Reshaping a helical minibinder against a bacterial mobilisation domain-containing protein

The binder covered a long strip across two helices of its target, a bacterial mobilisation domain-containing protein. Leucines and isoleucines made up much of this surface, with charged and amide side chains among them.

Target sequence: MKKIKNRERNILKRFFVNEKEDERIKLMMRKTGINNFSIFARRACCNKEIFTLDFSEYKNIISEISSTKSELKRIGNNINQIAKHLNENKNNLTQDVISDYQSQLENLEEKIQKVVKYISEGEKK

Starting binder, 83 residues: SKKDKEAEKGMSPEERKKFRKQRRLEREIISLSIILVKYIIGTFEYFKKNPPKNKDEILKFLNNILIIIDRIIMLLDMLLELF

Computed backbone of the complex, before any changes:
Amino acid sequence: MKKIKNRERNILKRFFVNEKEDERIKLMMRKTGINNFSIFARRACCNKEIFTLDFSEYKNIISEISSTKSELKRIGNNINQIAKHLNENKNNLTQDVISDYQSQLENLEEKIQKVVKYISEGEKK
Amino acid sequence: SKKDKEAEKGMSPEERKKFRKQRRLEREIISLSIILVKYIIGTFEYFKKNPPKNKDEILKFLNNILIIIDRIIMLLDMLLELF
Repeated sequence: MKKIKNRERNILKRFFVNEKEDERIKLMMRKTGINNFSIFARRACCNKEIFTLDFSEYKNIISEISSTKSELKRIGNNINQIAKHLNENKNNLTQDVISDYQSQLENLEEKIQKVVKYISEGEKK
Repeated sequence: SKKDKEAEKGMSPEERKKFRKQRRLEREIISLSIILVKYIIGTFEYFKKNPPKNKDEILKFLNNILIIIDRIIMLLDMLLELF
């Protein structure tokens, strides 16, 4: 047995993980920016601030993408309903239908700009 | 990027390869989504200046928009699966 160094940290902790657990650990290390597993593991086990901060930011990004997807689905459904109405009616198109369509598309433009802003700012950080 | 470089520290060569592939895919999905979104915006501006004349033109316009929206939704689903 060899005593190489006098170290403050001299108690070995080790454990096995499966493939899914390993992927999750690597994901969390990437999100926190901590690339040393010993540091990451100590902070995760002794201090939960890292998980709370990273989980909140990660949750915000997922929520924004999911909200944008939901808005796109609503707009698609509305457009599909307008198309269905046009096919079923023998009347000419009215300016009211065109104006409603344009209003929905302007709302989509705002949502799209918001998504672009979040993606651009996240990439720059 | 700065976040990518920080995350790659301490990775094995195989882990680094998978991470870089996922980050590349994320960037490609985002870029393509932005392109499709800007295309829809351009189509709106075109039809504000050139209103559809009849039912068939409106239906073609709506169908084209629906196709593009569906593609963006698919791209956003792919992006969510990466997270």

The binder's third helix and tail ran along the target from Leu86 to Tyr58, while its second helix lay against target Leu105 to Ile119. All structures and effects on binding described here were computed by structure prediction, and none was measured at the bench.

Each candidate was made from, and compared with, the parent sequence, meaning the best design up to that point. Swaps always refer to the binder, and the partners named for a binder residue always belong to the target.

1. The first candidate carried F19L/I30V/I69M. Binder Ile30 had rested on target Ile119 and Ile69 on Leu72, while Phe19 had no regular partner. Computed binding was essentially unchanged, and the starting design was kept. Val30 moved to Val116, Met69 reached Ile75 as well as Leu72, and Leu19 grazed Glu49. Both hydrophobic sites apparently allowed some variation in shape.

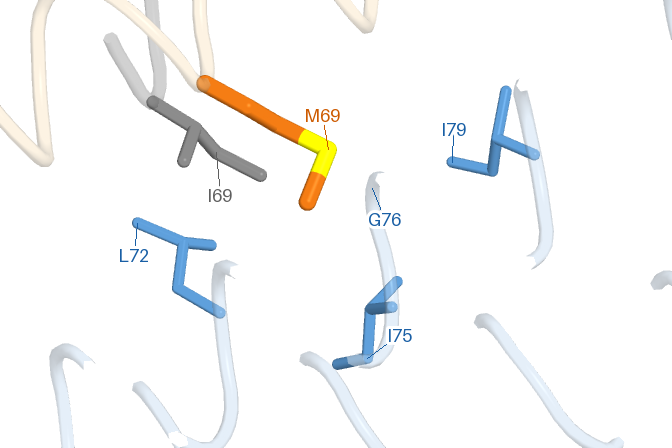
Binder swap I69M, with the old side chain in gray, the new one in orange, and target Leu72, Ile75, Gly76 and Ile79 in blue. Only one of the repeated predictions is pictured each time, with dashes for its possible hydrogen bonds; the text goes by what most predictions agree on, which may be fewer bonds.

2. In L66K/L76G/F83Y, the outgoing Leu66 had covered target Gly76, Ile79 and Asn80, Leu76 had covered Ile65, Thr68 and Lys69, and Phe83 had sat among Tyr58, Ile61, Ile62 and Ile65. The modelled interface deteriorated. The binder adopted another pose, with Lys66 at Ile112 and Gln113, Gly76 near Ile98 and Gln102, and Tyr83 against Thr94 and Gln95. Removing two leucines from one face probably made the original arrangement less favorable.

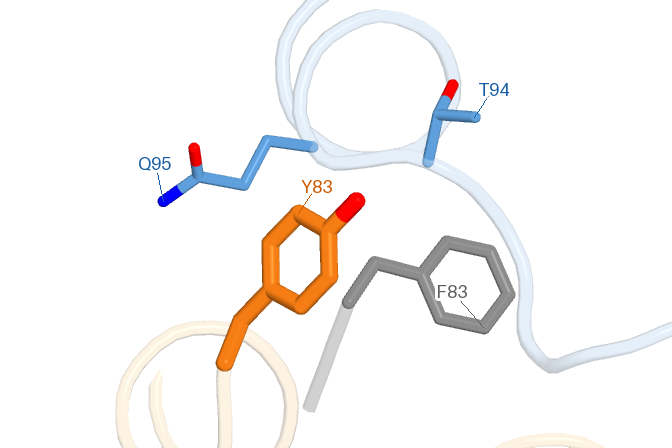
F83Y with target Thr94 and Gln95, the two binders superimposed.

3. K48H/L62W/L66H replaced a lysine that brushed target Gln102, a leucine seated on Ile79, Ile82 and Ala83, and the leucine over Gly76. Computed binding fell sharply. The binder could not be placed reliably, so its new contacts were unknown. Tryptophan may have been too bulky for position 62, although the histidines could have contributed.

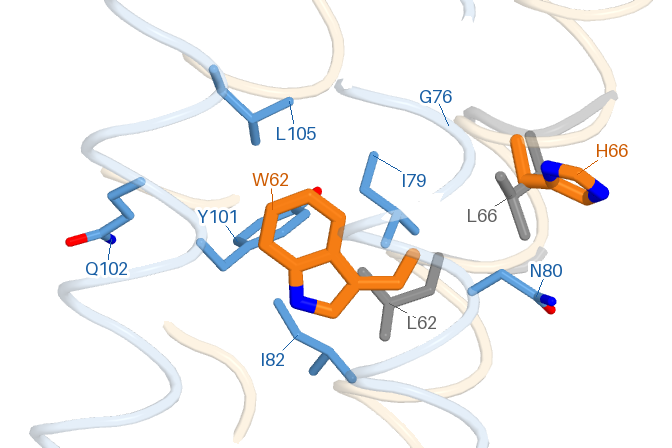
L62W and L66H drawn on the parent pose, near target Gly76, Ile79, Ile82 and Tyr101.

4. I30G/L79F/F83W altered the residue on target Ile119, the leucine on Ile65 and the terminal ring beside Tyr58. The combination was expected to hurt greatly, and no trustworthy complex emerged. Glycine removes packing surface and tends to destabilize helices, while two enlarged side chains might have crowded the patch around Ile65. These explanations could not be separated.

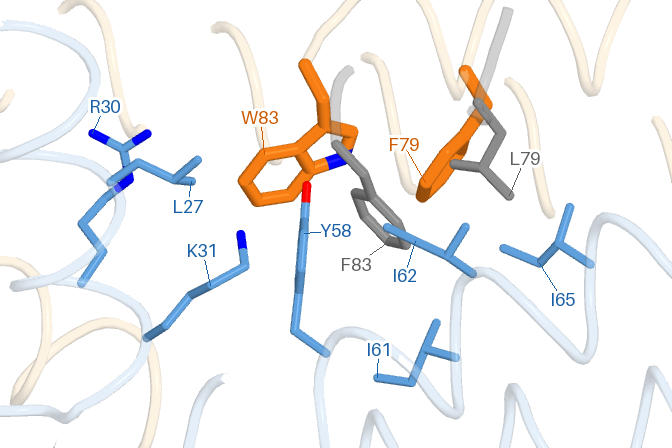
F83W and L79F drawn on the parent pose, with target Tyr58, Ile61, Ile62 and Ile65.

5. F19R/I41V/L62V changed the unengaged Phe19 and shortened both Ile41, which lay on target Glu109, and Leu62, which lay on Ile79, Ile82 and Ala83. The modelled interface deteriorated severely, leaving the binder's position uncertain. Both a larger and a smaller residue at position 62 had now accompanied large losses, suggesting a close fit for leucine, though neither was tested alone.

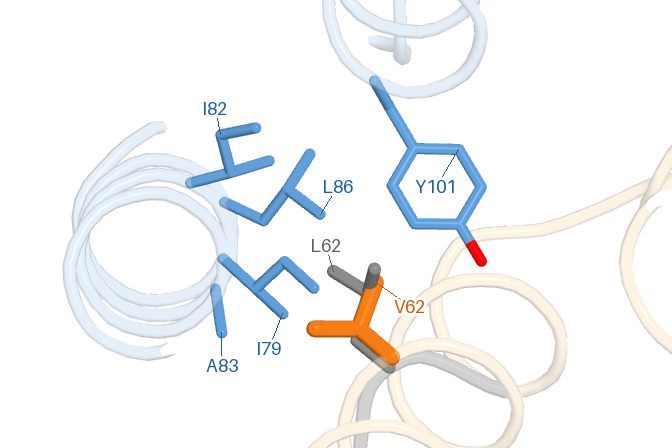
L62V drawn on the parent pose, facing target Ile79, Ile82, Ala83 and Leu86.

6. A7V/K21E/I40L involved three binder residues without a consistent target contact. It was expected to enhance affinity substantially and became the parent sequence. Leu40 now rested on target Leu105, whereas Val7 and Glu21 remained unengaged. Binder Lys48 gained hydrogen bonds to Ser99 and Gln102, and Ile30 moved from Ile119 to Ile112, while Ile41 left Glu109 and Ile58 left Leu93. Leucine branches farther from the backbone than isoleucine and may have seated the second helix better, but the gain belonged to all three swaps together.

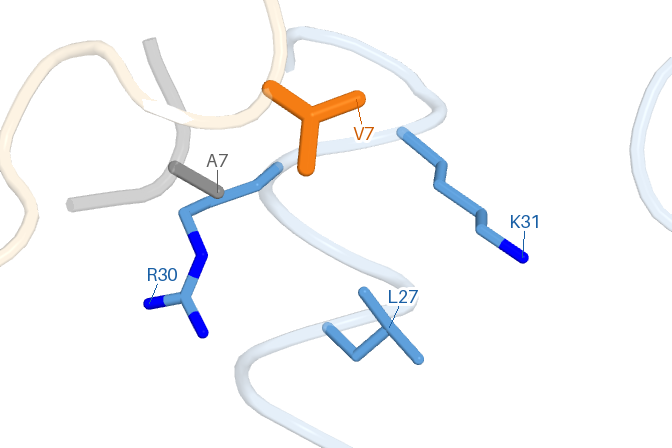
A7V shown with target Leu27, Arg30 and Lys31.

7. L40F/L66S/D77W exchanged the leucines on target Leu105 and Gly76, along with the aspartate that formed a salt bridge to Lys69. Computed binding dropped steeply, with no dependable placement of the binder. Two added aromatic side chains, a lost charge pair and a small polar residue in a packing position were all plausible causes.

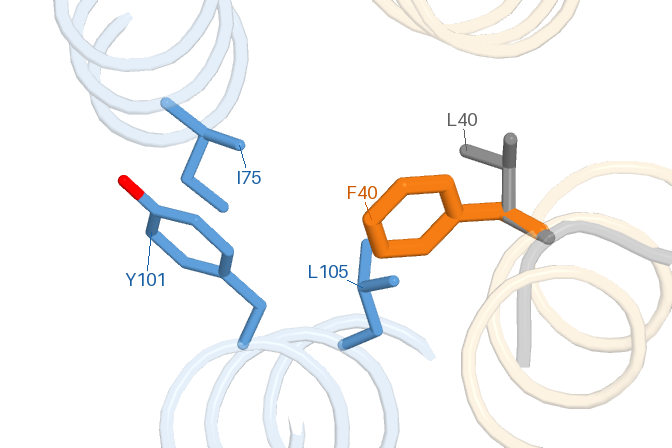
L40F drawn on the parent pose, beside target Ile75, Tyr101 and Leu105.

8. Before E26Q/V37L/T43Q, binder Glu26 had lain against target Ile119 and Val37 against Glu109, while Thr43 had no steady partner. The modelled interface improved, and this candidate became the parent sequence. Leu37 spanned Glu109 and Ile112, Gln26 only skimmed Ile119, and Gln43 stayed free. Elsewhere, binder Met11 met Lys48, Arg23 paired with Glu49 and Arg27 reached Ile119, although Phe61 and Ile65 lost contacts. Leucine's longer reach toward a hydrophobic partner was a likely contributor.

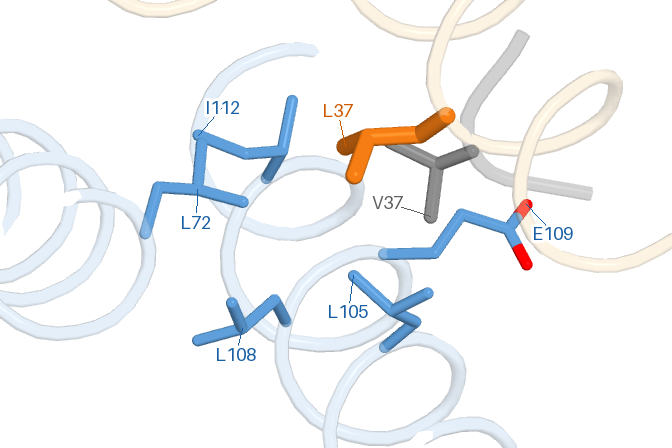
V37L among target Leu72, Leu108, Glu109 and Ile112.

9. D4V/K38N/L79V replaced the free Asp4, a lysine salt-bridged to target Glu109, and the leucine on Ile65. Computed binding held level, and the swaps were not retained. In a shifted pose, Asn38 hydrogen-bonded to Glu109, Val79 scarcely reached Ile65, and Val4 found no partner. The hydrogen bond and fresh packing on Glu109 by binder Ile34 and Ile41 may have offset the lost charge pair.

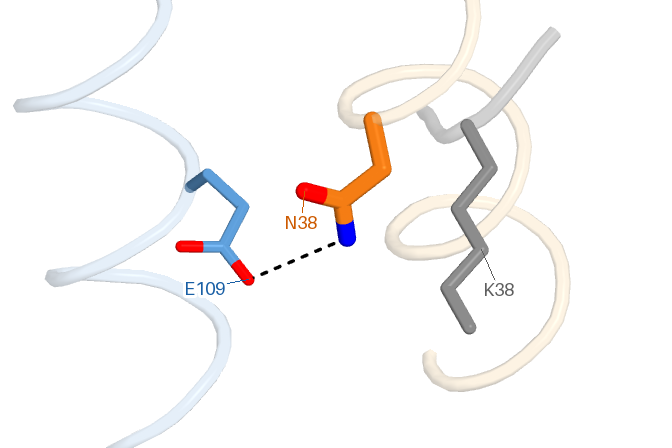
K38N beside target Glu109.

10. F47S/L66Q/F83M removed a ring from target Leu93 and Ile98, the leucine from Gly76, Ile79 and Asn80, and the terminal ring from a pocket that now included Tyr118 and Ile119. It was expected neither to help nor to hurt, so the parent sequence stood. Ser47 grazed Gln95 and Ile98, and Gln66 kept only Gly76. Met83 touched Ile62 and Tyr118 and preserved a backbone hydrogen bond to Tyr58. Some packing at these sites therefore seemed dispensable, which cautioned against blaming earlier losses on the removal of Leu66 alone.

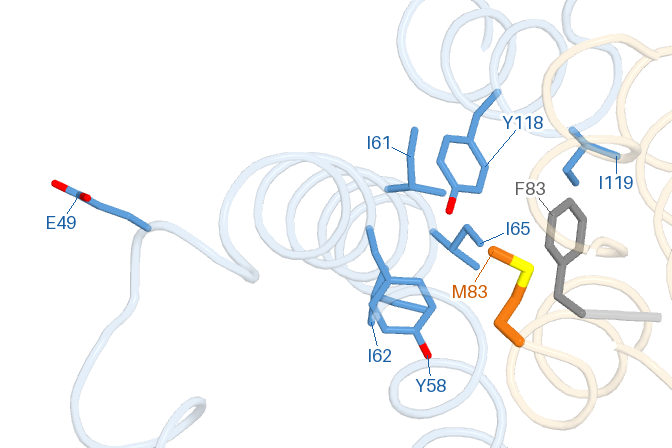
F83M with target Tyr58, Ile62, Tyr118 and Ile119.

11. In L37Y/I41W/L76P, the outgoing Leu37 had contacted target Glu109 and Ile112, Ile41 had contacted Leu105 and Glu106, and Leu76 had covered Ile65, Thr68 and Lys69. The swaps were expected to reduce affinity markedly. The binder docked differently, with Tyr37 and Trp41 around Leu72, formerly the third helix's territory, and Pro76 by Tyr101, Gln102 and Leu105. Proline probably disturbed that helix, and the large rings may not have fitted the original seam.

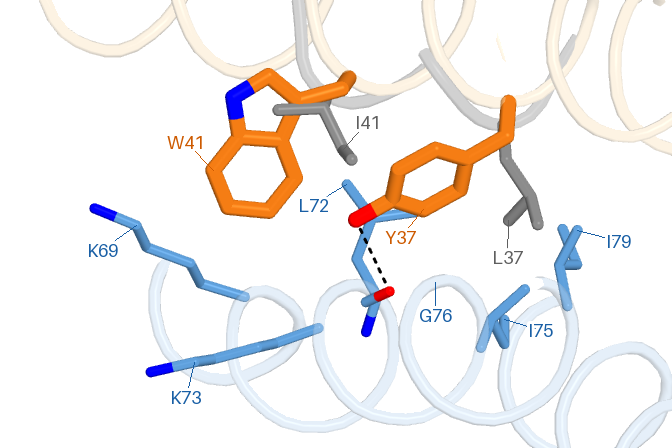
L37Y and I41W with target Lys69, Leu72, Ile75 and Ile79, the two binders superimposed.

12. K3H/F44W/L79M changed a lysine paired with target Glu57, a ring set among Ile98, Tyr101, Gln102 and Leu105, and the leucine on Ile65. The modelled interface was about as favorable as before, and the parent sequence remained. Trp44 kept those partners, adding Ile79 and a hydrogen bond to the Ile98 backbone. His3 moved to Tyr118 and Gly122, and Met79 added Ile119. Losses elsewhere, including binder Glu45's hydrogen bond to Gln102, may have cancelled these gains.

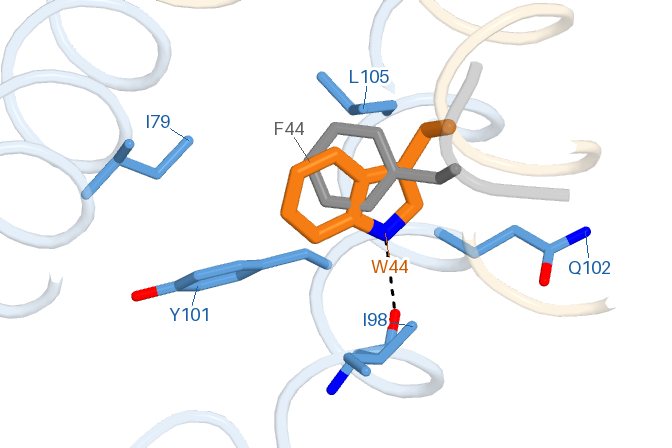
F44W among target Ile79, Ile98, Tyr101, Gln102 and Leu105.

13. K2H/D4V/F83I combined swaps at two unengaged positions with another at the terminal pocket around target Tyr58. Computed binding showed no clear change, and the candidate was set aside. His2 stayed free and Val4 brushed Glu121, while Ile83 lay against Tyr58, Ile62 and Ile119. The hydrogen bond to Tyr58 survived, presumably because it used the binder's backbone and needed no aromatic ring.

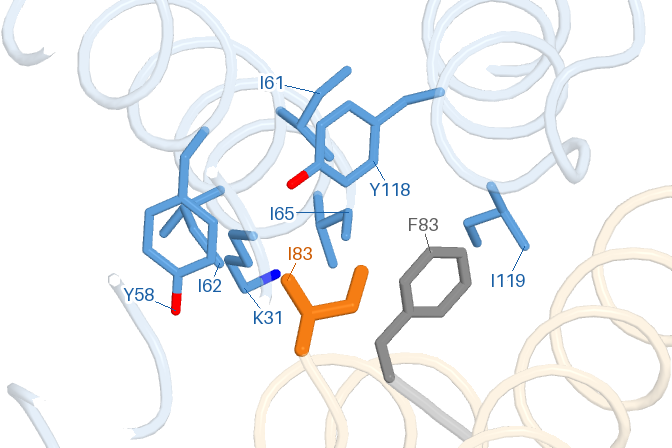
F83I with target Tyr58, Ile61, Ile62 and Ile119.

14. Before V7E/I30V/I41L, binder Val7 had come to rest on target Lys48, Glu49 and Thr52. Ile30 lay on Ile112, Val115 and Val116, and Ile41 on Leu105 and Glu106. Expected affinity stayed about the same, and nothing was carried forward. Glu7 disengaged, Val30 traded Ile112 for Ile119, and Leu41 added Gln102. The conservative swaps seemed to preserve the packing, and the contact at position 7 appeared optional.

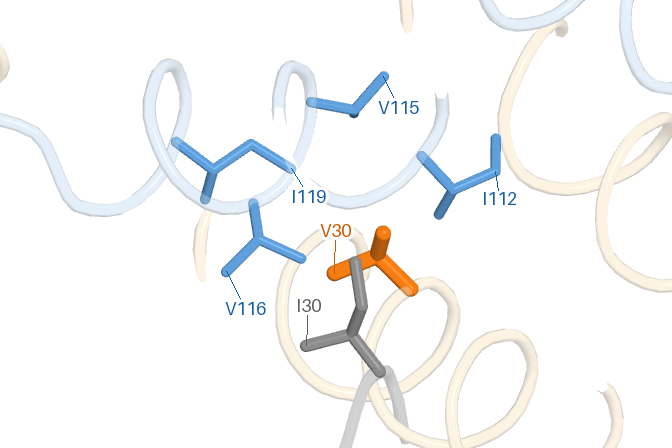
I30V facing target Ile112, Val115, Val116 and Ile119.

15. S1M/R27M/L59V replaced a serine hydrogen-bonded to the backbone of target Glu121, the arginine on Ile119, and a leucine on Ala83 and Leu86. Computed binding went neither up nor down appreciably, leaving the parent sequence in place. Met1 touched Ser120, Met27 touched Val116, and Val59 held only Leu86. Position 59, toward one end of the interface, apparently tolerated a shorter side chain.

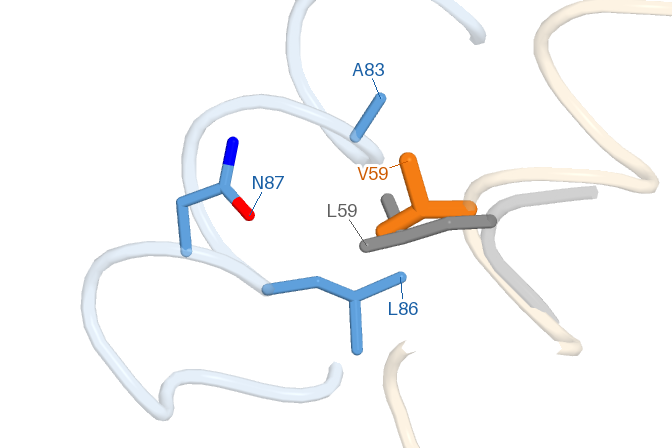
L59V beside target Ala83, Leu86 and Asn87.

16. M11F/R27K/E45R altered residues resting on target Lys48 and Ile119 and the glutamate hydrogen-bonded to Gln102. The modelled interface neither improved nor deteriorated, and the parent sequence was kept. Phe11 and Lys27 maintained the old packing, while new salt bridges joined Lys27 to Glu123 and Arg45 to Glu106. Such pairs compete with hydration, which might explain why they brought no net benefit.

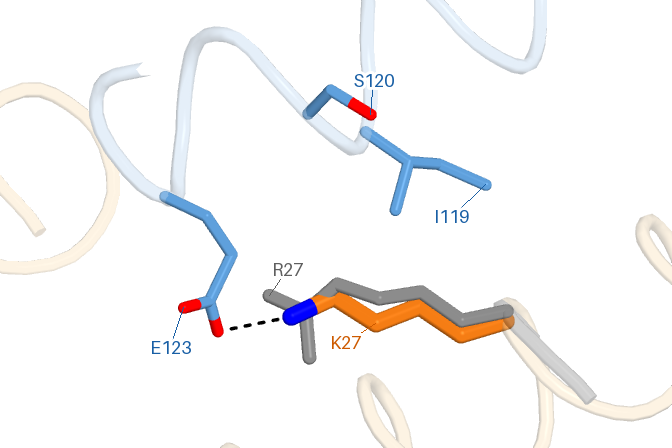
R27K with target Ile119, Ser120 and Glu123.

17. K3I/Q26I/D77E exchanged the salt-bridge partners of target Glu57 and Lys69, along with the glutamine skimming Ile119. It was expected to make little difference to affinity and was not adopted. Ile3 lost contact, and Ile26 still only grazed Ile119. Glu77 leaned on Lys69 but paired with Lys73, suggesting that either target lysine could satisfy an acid here.

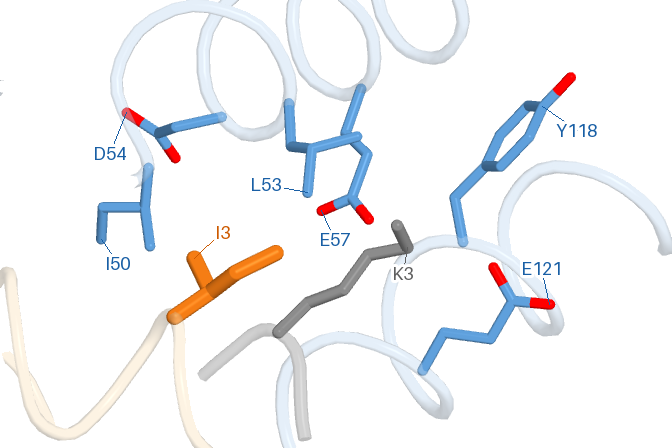
K3I near target Asp54, Glu57, Tyr118 and Glu121.

The best design overall was candidate 8, which carried A7V/K21E/E26Q/V37L/I40L/T43Q relative to the start. Its interface was confidently predicted, and its computed binding was far better than that of the starting binder.

Final sequence: SKKDKEVEKGMSPEERKKFREQRRLQREIISLSIILLKYLIGQFEYFKKNPPKNKDEILKFLNNILIIIDRIIMLLDMLLELF

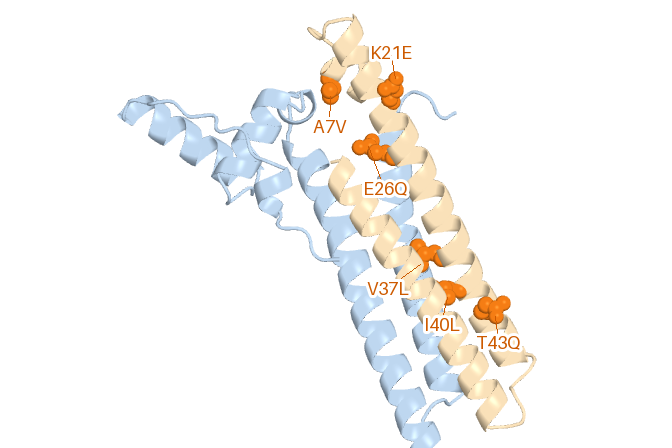
The whole final complex, with the target in pale blue, the binder in pale orange, and side chains that differ from the start as orange spheres.

For this target, the predictions favored a continuous hydrophobic face built from two intact helices. On the binder's third helix, that meant leucine at position 62 against target Ile79, Ile82 and Ala83, leucine at 76 against Ile65 and Thr68, and nonpolar residues at 69, 72 and 73 around Leu72. On the second, it meant medium aliphatic side chains at 30, 34 and 41 and an aromatic ring at 44. Leucines at 37 and 40, reaching target Ile112 and Leu105, each arrived with an improvement. An acid at binder position 77 facing the target's lysines, and binder Lys48 bonding to Ser99 and Gln102, supplied polar contacts alongside this face.

The predictions disfavored candidates with glycine or proline in the contact helices, a resized Leu62, or new aromatic bulk at binder positions 37, 40, 41, 77 or 79. Position 83 accepted phenylalanine, methionine or isoleucine, whereas tyrosine and tryptophan appeared only in poorer candidates. Because swaps always came in groups, these assignments remained inferences. Rearranging peripheral salt bridges did little for computed binding, which seemed to depend chiefly on well-sized hydrophobic side chains along the two helices.